TssJ is a lipoprotein of the type VI secretion system, and the version targeted here came from a Myxococcales bacterium.

Target sequence: MSRIASFGRPLLLLLATLASACGSGPTQLRVTLESERGANDDSPIPVTILVIYEDSVFDELSRLSASEWFEQAEQRKRDNPEGASFDAITREILPGQRIKEQSIELAGRQADGLVFAGYTAPGRHRARFNPAKRILVVLGVDDLTVVDLAEEE

The site lay mainly on β-strands near the target's C-terminus, where hydrophobic and charged side chains mingle. The binder, a 66-residue miniprotein, met it with two strands and its second helix.

Starting binder: MKKLKIIGHSSDEDFEEMEVANEAEARALLEFYEANLGEFEDEAAARFIIRALRILLEYLERRRRQ

Every structure and binding outcome below was computed, and none was measured. Each design was made from, and compared with, the best one so far, called the reference. Substitutions always refer to the binder.

## Design 1: Ile6Val

Ile6, in the binder's first strand, had no consistent contact with the target. Shortening it to valine left computed binding about level, and the starting design remained the reference. The binder shifted, Val6 grazed target Val146, and binder Arg63 gained a salt bridge to target Glu151, all without a clear net benefit.

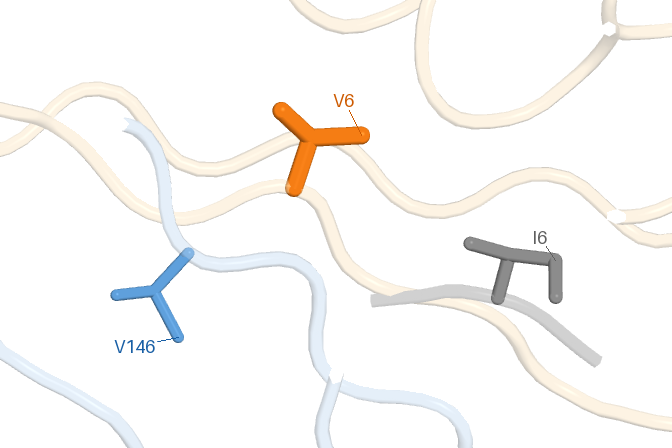
Ile6Val near target Val146, with the old binder overlaid on the new pose, the old side chain gray, the new one orange and target residues blue. Here and below, any dashes link polar atoms that lie close in one sampled model; a bond that most other predictions lack is treated as absent in the text.

## Design 2: Ile7Lys

The neighboring Ile7 packed against target Asp148. Lysine here was expected to enhance affinity greatly, and this design became the reference.

The binder settled into a shifted position, with main-chain hydrogen bonds from Lys7 to target Asp148 and from binder Lys3 to target Glu152. Binder Leu4 and Lys5 packed against target Glu151 and Glu152, respectively, while binder Phe15 left target Ala127 and Arg128. A polar side chain probably suited this acidic stretch better than isoleucine, helping the two strands pair.

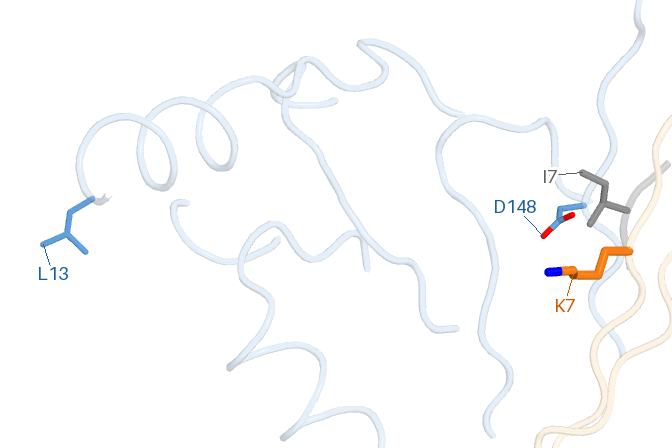
Ile7Lys with target Leu13 and Asp148.

## Design 3: Gly8Ile

Gly8, also in the first strand, lightly touched target Val146 and Val147. The isoleucine design scored far below the reference. Ile8 added only a glancing contact with target Thr145, and binder Ile55 lost its packing on target Val147. Binder Ser11 reached target Arg126, but binder Asp12 came near the like-charged target Asp143. The added bulk may have wedged the helix away from the target.

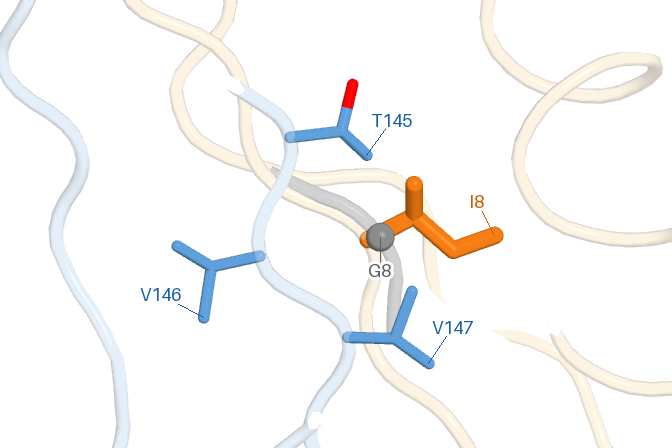
Gly8Ile beside target Thr145, Val146 and Val147.

## Design 4: Ala52Met

Ala52, in the binder's second helix, just brushed target Val147. With methionine, computed binding went up, and the substitution was carried forward. Met52 had no persistent target contact in this prediction, so the contacts did not explain the gain.

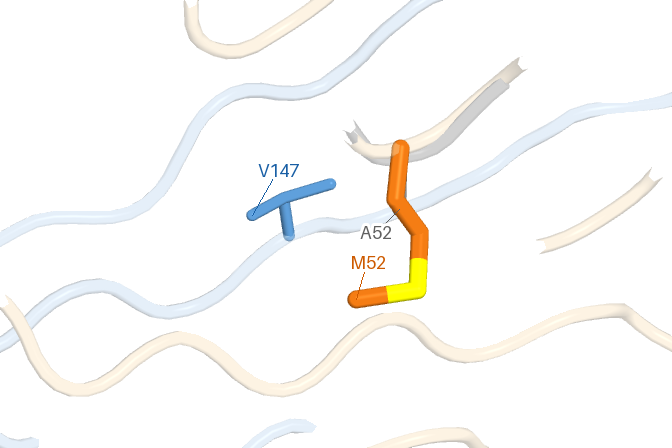
Ala52Met near target Val147.

## Design 5: Ile6Val + Lys7Gln

By now binder Ile6 packed on target Leu149, and Lys7 shared a main-chain hydrogen bond with target Asp148. The double substitution ranked better and became the reference.

Val6 kept the Leu149 contact, while Gln7 kept the bond and also packed against Asp148. Binder Ser11 gained hydrogen bonds to the backbone of target His125 and Arg126, although binder Glu13 lost a salt bridge to Arg126. A positive charge at position 7 was apparently unnecessary. Ile6Val had been neutral before, but in another pose, so the gain could not be assigned to either substitution.

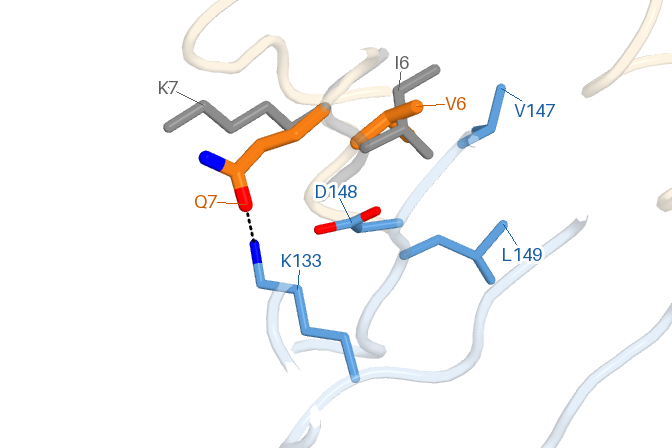
Ile6Val + Lys7Gln with target Lys133, Val147, Asp148 and Leu149.

## Design 6: Gly8Leu + His9Phe

Binder Gly8 skimmed target Val146 and Val147, while His9 packed on target Arg128 and paired its backbone with Val146. Computed binding fell sharply, and no reliable placement of the binder emerged. Leucine may have crowded position 8, as isoleucine seemed to, and phenylalanine lacks histidine's hydrogen-bonding nitrogens. Either could have been responsible.

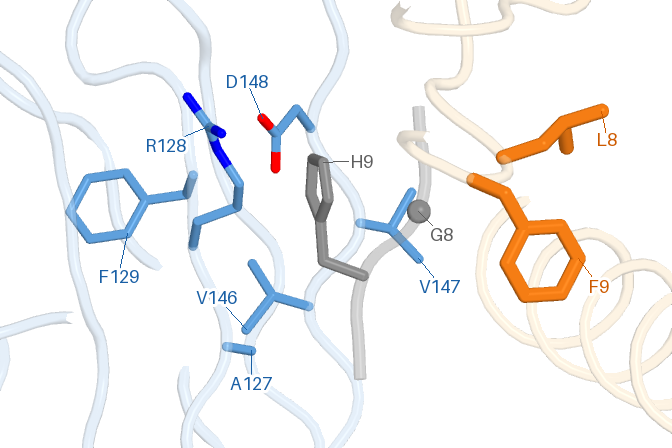
Gly8Leu + His9Phe overlaid on the earlier pose, with target Ala127 to Phe129 and Val146 to Asp148.

## Design 7: His9Asn + Ser11Glu

Binder His9 lay against target Arg128 and Val146. Ser11, in the following loop, hydrogen-bonded to target Arg124, His125, Arg126 and Asp143. This design was far inferior by the score, and its predicted position was too uncertain for contacts to be read. Glutamate might have been too long for serine's niche, or repelled by Asp143, but the loss of histidine could also have mattered.

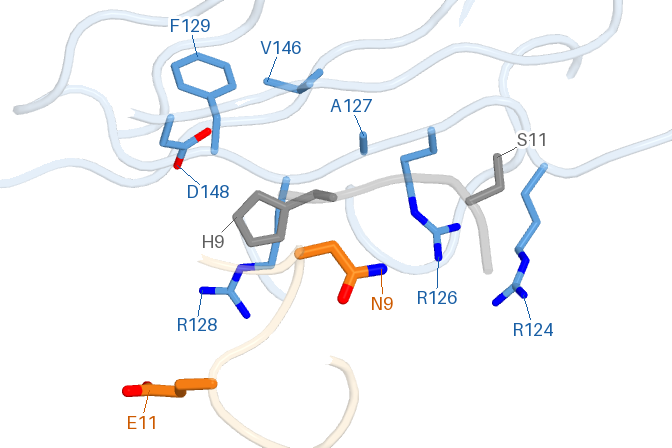
His9Asn + Ser11Glu overlaid on the earlier pose, with target residues including Arg124, Arg126, Arg128 and Val146.

## Design 8: Ile55Thr

Ile55 projected from the binder's second helix onto target Leu136, Val138, Thr145 and Val147. Threonine was expected to reduce affinity severely. Of that patch, Thr55 packed only on Leu136. Binder Arg62 and Arg63 moved away from target Arg98 and Arg134, respectively, and binder Asp14 met target Arg128. The smaller, more polar threonine probably covered the largely hydrophobic surface poorly, a cost that less charge repulsion did not offset.

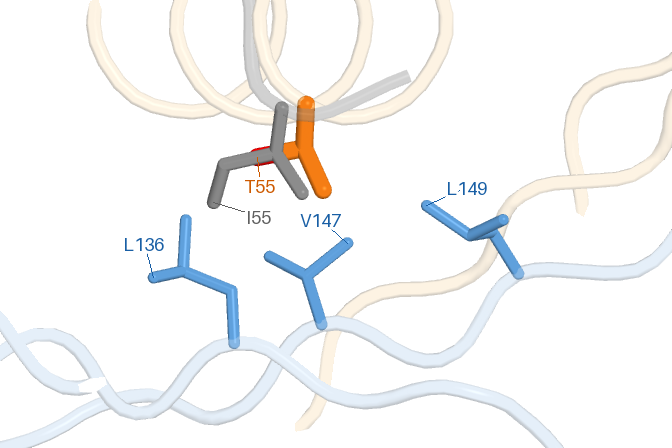
Ile55Thr with target Leu136, Val147 and Leu149, the old binder overlaid on the new pose.

## Design 9: Lys5Glu + His9Arg

Binder Lys5 paired its backbone with target Ala150 and packed on target Glu152, while His9 engaged target Arg128 and Val146. The pair of substitutions ranked much worse. The binder docked differently, with Glu5 making no lasting contact and Arg9 forming a salt bridge to target Asp143. Each had put a charge beside a like one, Glu5 by Glu152 and Arg9 by Arg128, which may have disfavored the earlier arrangement.

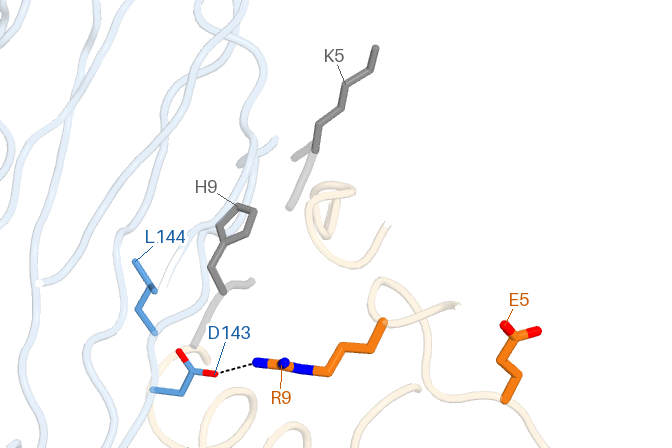
Lys5Glu + His9Arg with target Asp143 and Leu144, the old binder overlaid on the new pose.

## Design 10: Ser10Pro

Ser10, at the end of the binder's first strand, made faint contacts with target Arg126, Ala127 and Leu144. Proline scored far below the reference and gave no trustworthy model of the complex. Its ring restricts the backbone and removes an amide hydrogen, so it may have fitted badly where the strand led into the Ser11 loop.

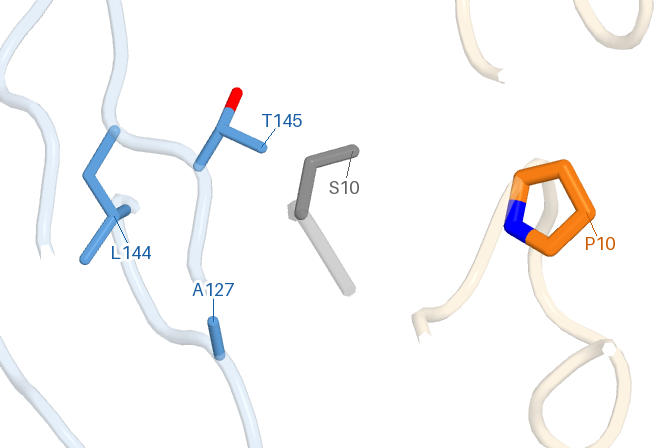
Ser10Pro overlaid on the earlier pose, with target Ala127, Leu144 and Thr145.

## Design 11: His9Arg + Met52Val

Binder His9 rested on target Arg128 and bonded to Val146, and Met52 lightly touched target Val147 in the current reference. Computed binding went down steeply. In a different binding arrangement, Arg9 only grazed target Asp143, while Val52 packed on target Val138 and Thr145. His9Arg, shared with design 9, was the likelier cause, although valine's part was not isolated.

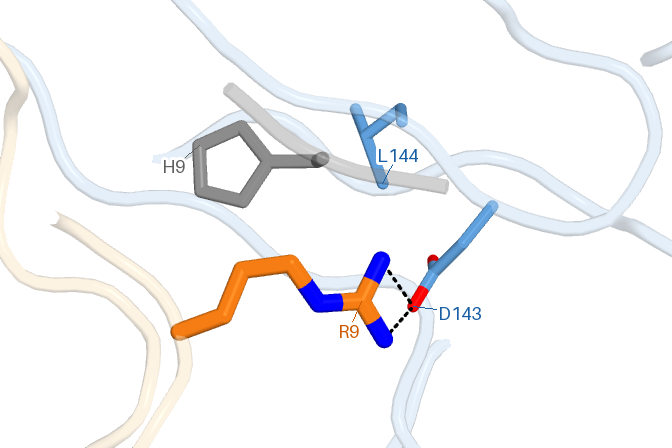
His9Arg with target Asp143 and Leu144, the old binder overlaid on the new pose.

## Design 12: His9Asn

Here binder His9, with its contacts to target Arg128 and Val146, was replaced alone. Asparagine ranked far worse. It kept the main-chain bond to Val146 but lost the packing on Arg128, and binder Ser11 lost hydrogen bonds to the backbone of target His125 and Arg126. The histidine ring thus seemed to support the adjoining loop in a way that a small amide could not. Its loss might have been enough to account for the drop in design 7.

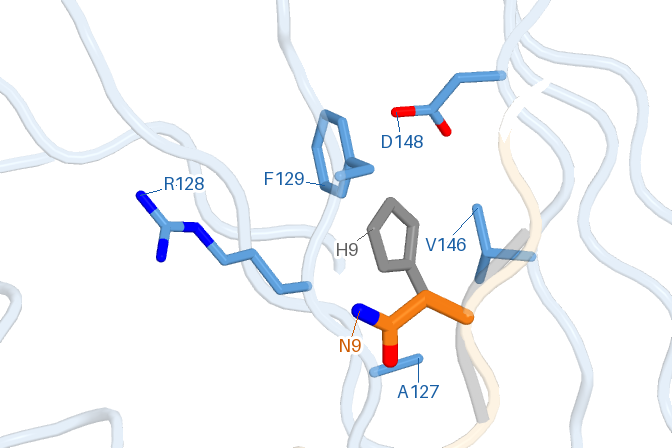
His9Asn with target Ala127, Arg128, Phe129, Val146 and Asp148.

## Design 13: Gln7Tyr + Asp12Tyr

Binder Gln7 packed against and hydrogen-bonded to target Asp148. Asp12, in the loop, formed a salt bridge with target Arg124 but lay near the like-charged target Asp143. The two tyrosines were expected to reduce affinity greatly.

The binder adopted another orientation, with Tyr7 against target Arg128, Phe129 and Val146, and Tyr12 just reaching target Ser62 and Arg126. The new aromatic packing apparently did not make up for the lost strand bond and salt bridge, though the two substitutions could not be separated.

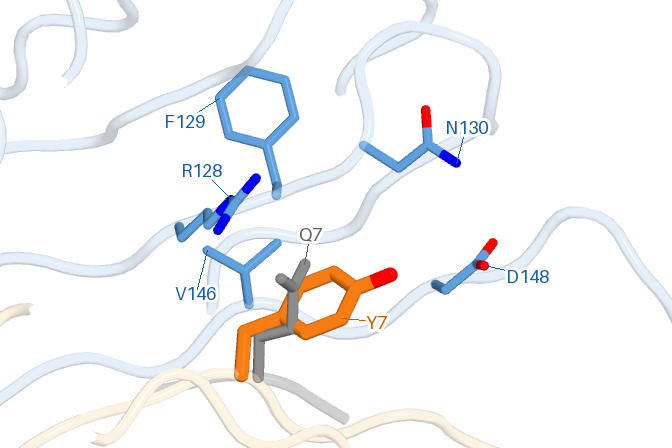
Gln7Tyr with target Arg128, Phe129, Asn130, Val146 and Asp148, the old binder overlaid on the new pose.

## Design 14: His9Arg

Arginine was now tested by itself in place of binder His9, the partner of target Arg128 and Val146. The design was much inferior by the score. Arg9 exchanged both contacts for a salt bridge to target Asp143, and binder Ser11 lost its bonds to the backbone of target His125 and Arg126. As with asparagine, removing the ring seemed to unsettle the loop, and an added ion pair did not compensate.

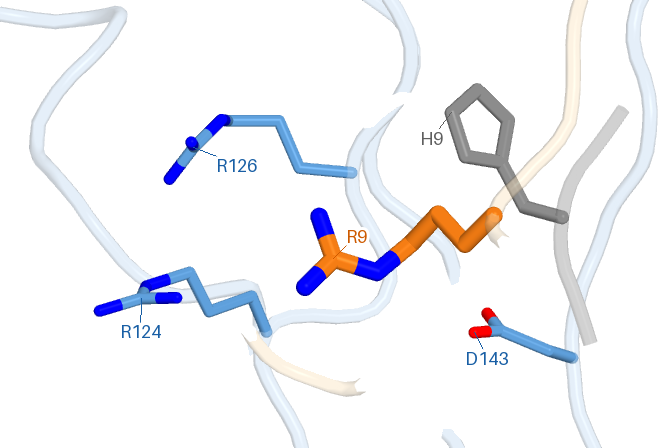
His9Arg with target Arg124, Arg126 and Asp143, the old binder overlaid on the new pose.

## Design 15: Glu58Asp

Glu58, in the binder's second helix, sat close to the similarly charged target Glu34. Aspartate scored about the same and was not retained. It gained a salt bridge to target Arg98 but stayed near Glu34, so the like-charge pairing was unresolved.

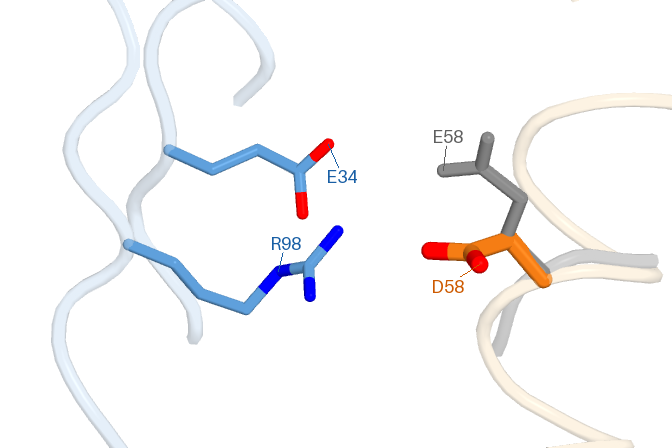
Glu58Asp with target Glu34 and Arg98.

## Design 16: Ser10Leu

Binder Ser10 still only brushed target Arg126, Ala127 and Leu144. With leucine, computed binding dropped markedly, and the binder could not be placed with confidence. Since both leucine and proline fared poorly, this position may have needed a small or polar residue, despite its light contacts.

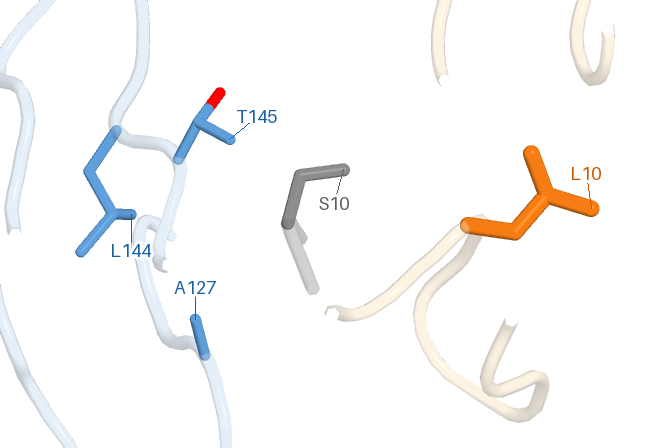
Ser10Leu overlaid on the earlier pose, with target Ala127, Leu144 and Thr145.

## Design 17: Glu13Asp + Met52Ile

Glu13, in the binder's second strand, had no regular target partner, and Met52 grazed target Val147. This design was superior by the score and became the reference. Asp13 formed a salt bridge to target Arg124, while Ile52 kept the light Val147 contact. Binder Ser11 gave up its main-chain bond with target Arg126 and its bond to target Asp143. The new ion pair may have helped, but neither substitution was tested alone.

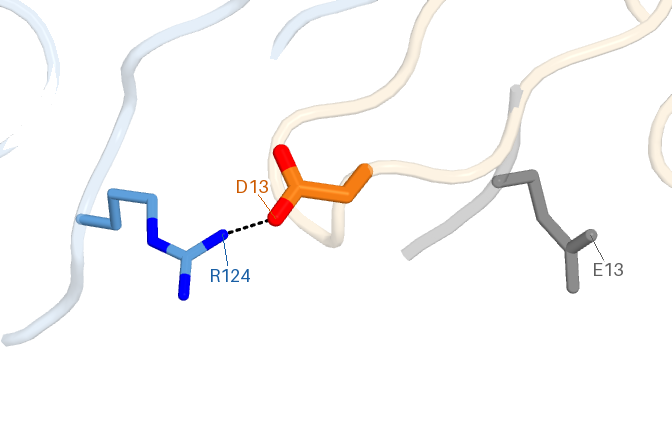
Glu13Asp with target Arg124, the old binder overlaid on the new pose.

## Design 18: Lys3Arg

Lys3, just before the binder's first strand, made a main-chain hydrogen bond with target Glu152. Arginine left predicted affinity essentially unchanged, and the reference stayed. The bond persisted, as might be expected of a backbone contact when one long basic side chain replaced another.

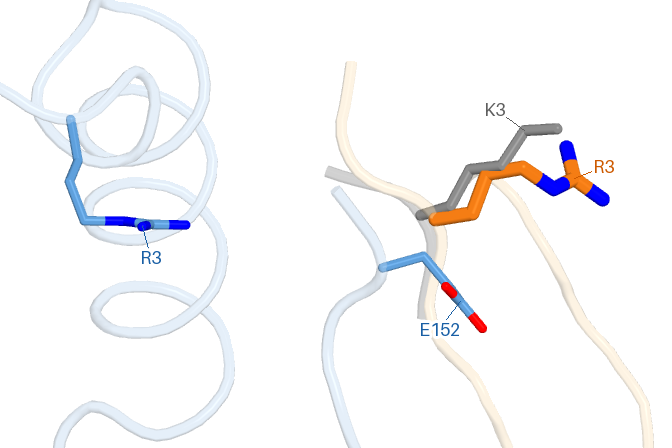
Lys3Arg on the binder, with the target's own Arg3 and Glu152.

## The resulting binder

Design 17 was the best overall, carrying Ile6Val + Ile7Gln + Glu13Asp + Ala52Ile relative to the start. It ranked far better than the starting design, and its interface was predicted with confidence.

Its sequence: MKKLKVQGHSSDDDFEEMEVANEAEARALLEFYEANLGEFEDEAAARFIIRILRILLEYLERRRRQ

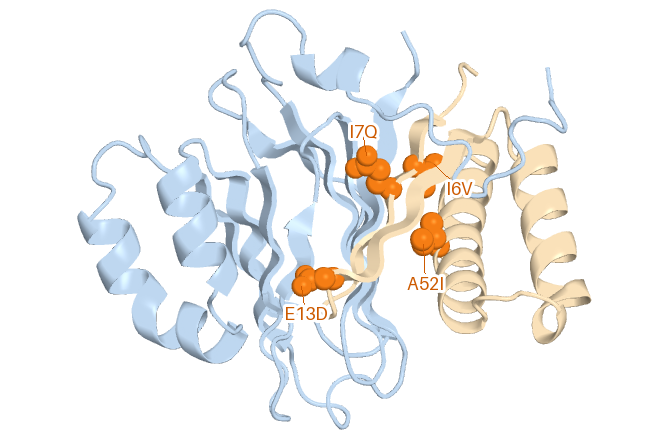
The whole final complex, with the target pale blue, the binder pale orange and side chains that differ from the start as orange spheres.

## What the predictions favored

The predictions favored strand pairing, with binder positions 3, 5, 7 and 9 bonded to the backbone of target Glu152, Ala150, Asp148 and Val146, respectively. Binder position 7 did well with a flexible polar side chain, lysine or glutamine, and position 6 accepted valine or isoleucine against target Leu149. Every design lacking binder His9 scored far lower. In the best design, it packed on target Arg128 and Phe129 and hydrogen-bonded to Arg128 and Asp148.

Around that histidine, the preference appeared to be for small binder residues: Gly8, Ser10 and probably Ser11. Binder Asp13 paired with target Arg124, although its individual benefit was uncertain.

On the binder's helix, position 55 favored hydrophobic isoleucine over target Leu136, Val138, Thr145 and Val147. Binder Phe48, Leu56 and Tyr59 extended that packing but were never varied. Methionine and isoleucine at position 52 both appeared in improved designs, for reasons the contacts left unclear.

The predictions argued against bulk at binder positions 8 and 10, proline at 10, a smaller polar residue at 55, and any trade of strand pairing or His9 packing for an isolated salt bridge.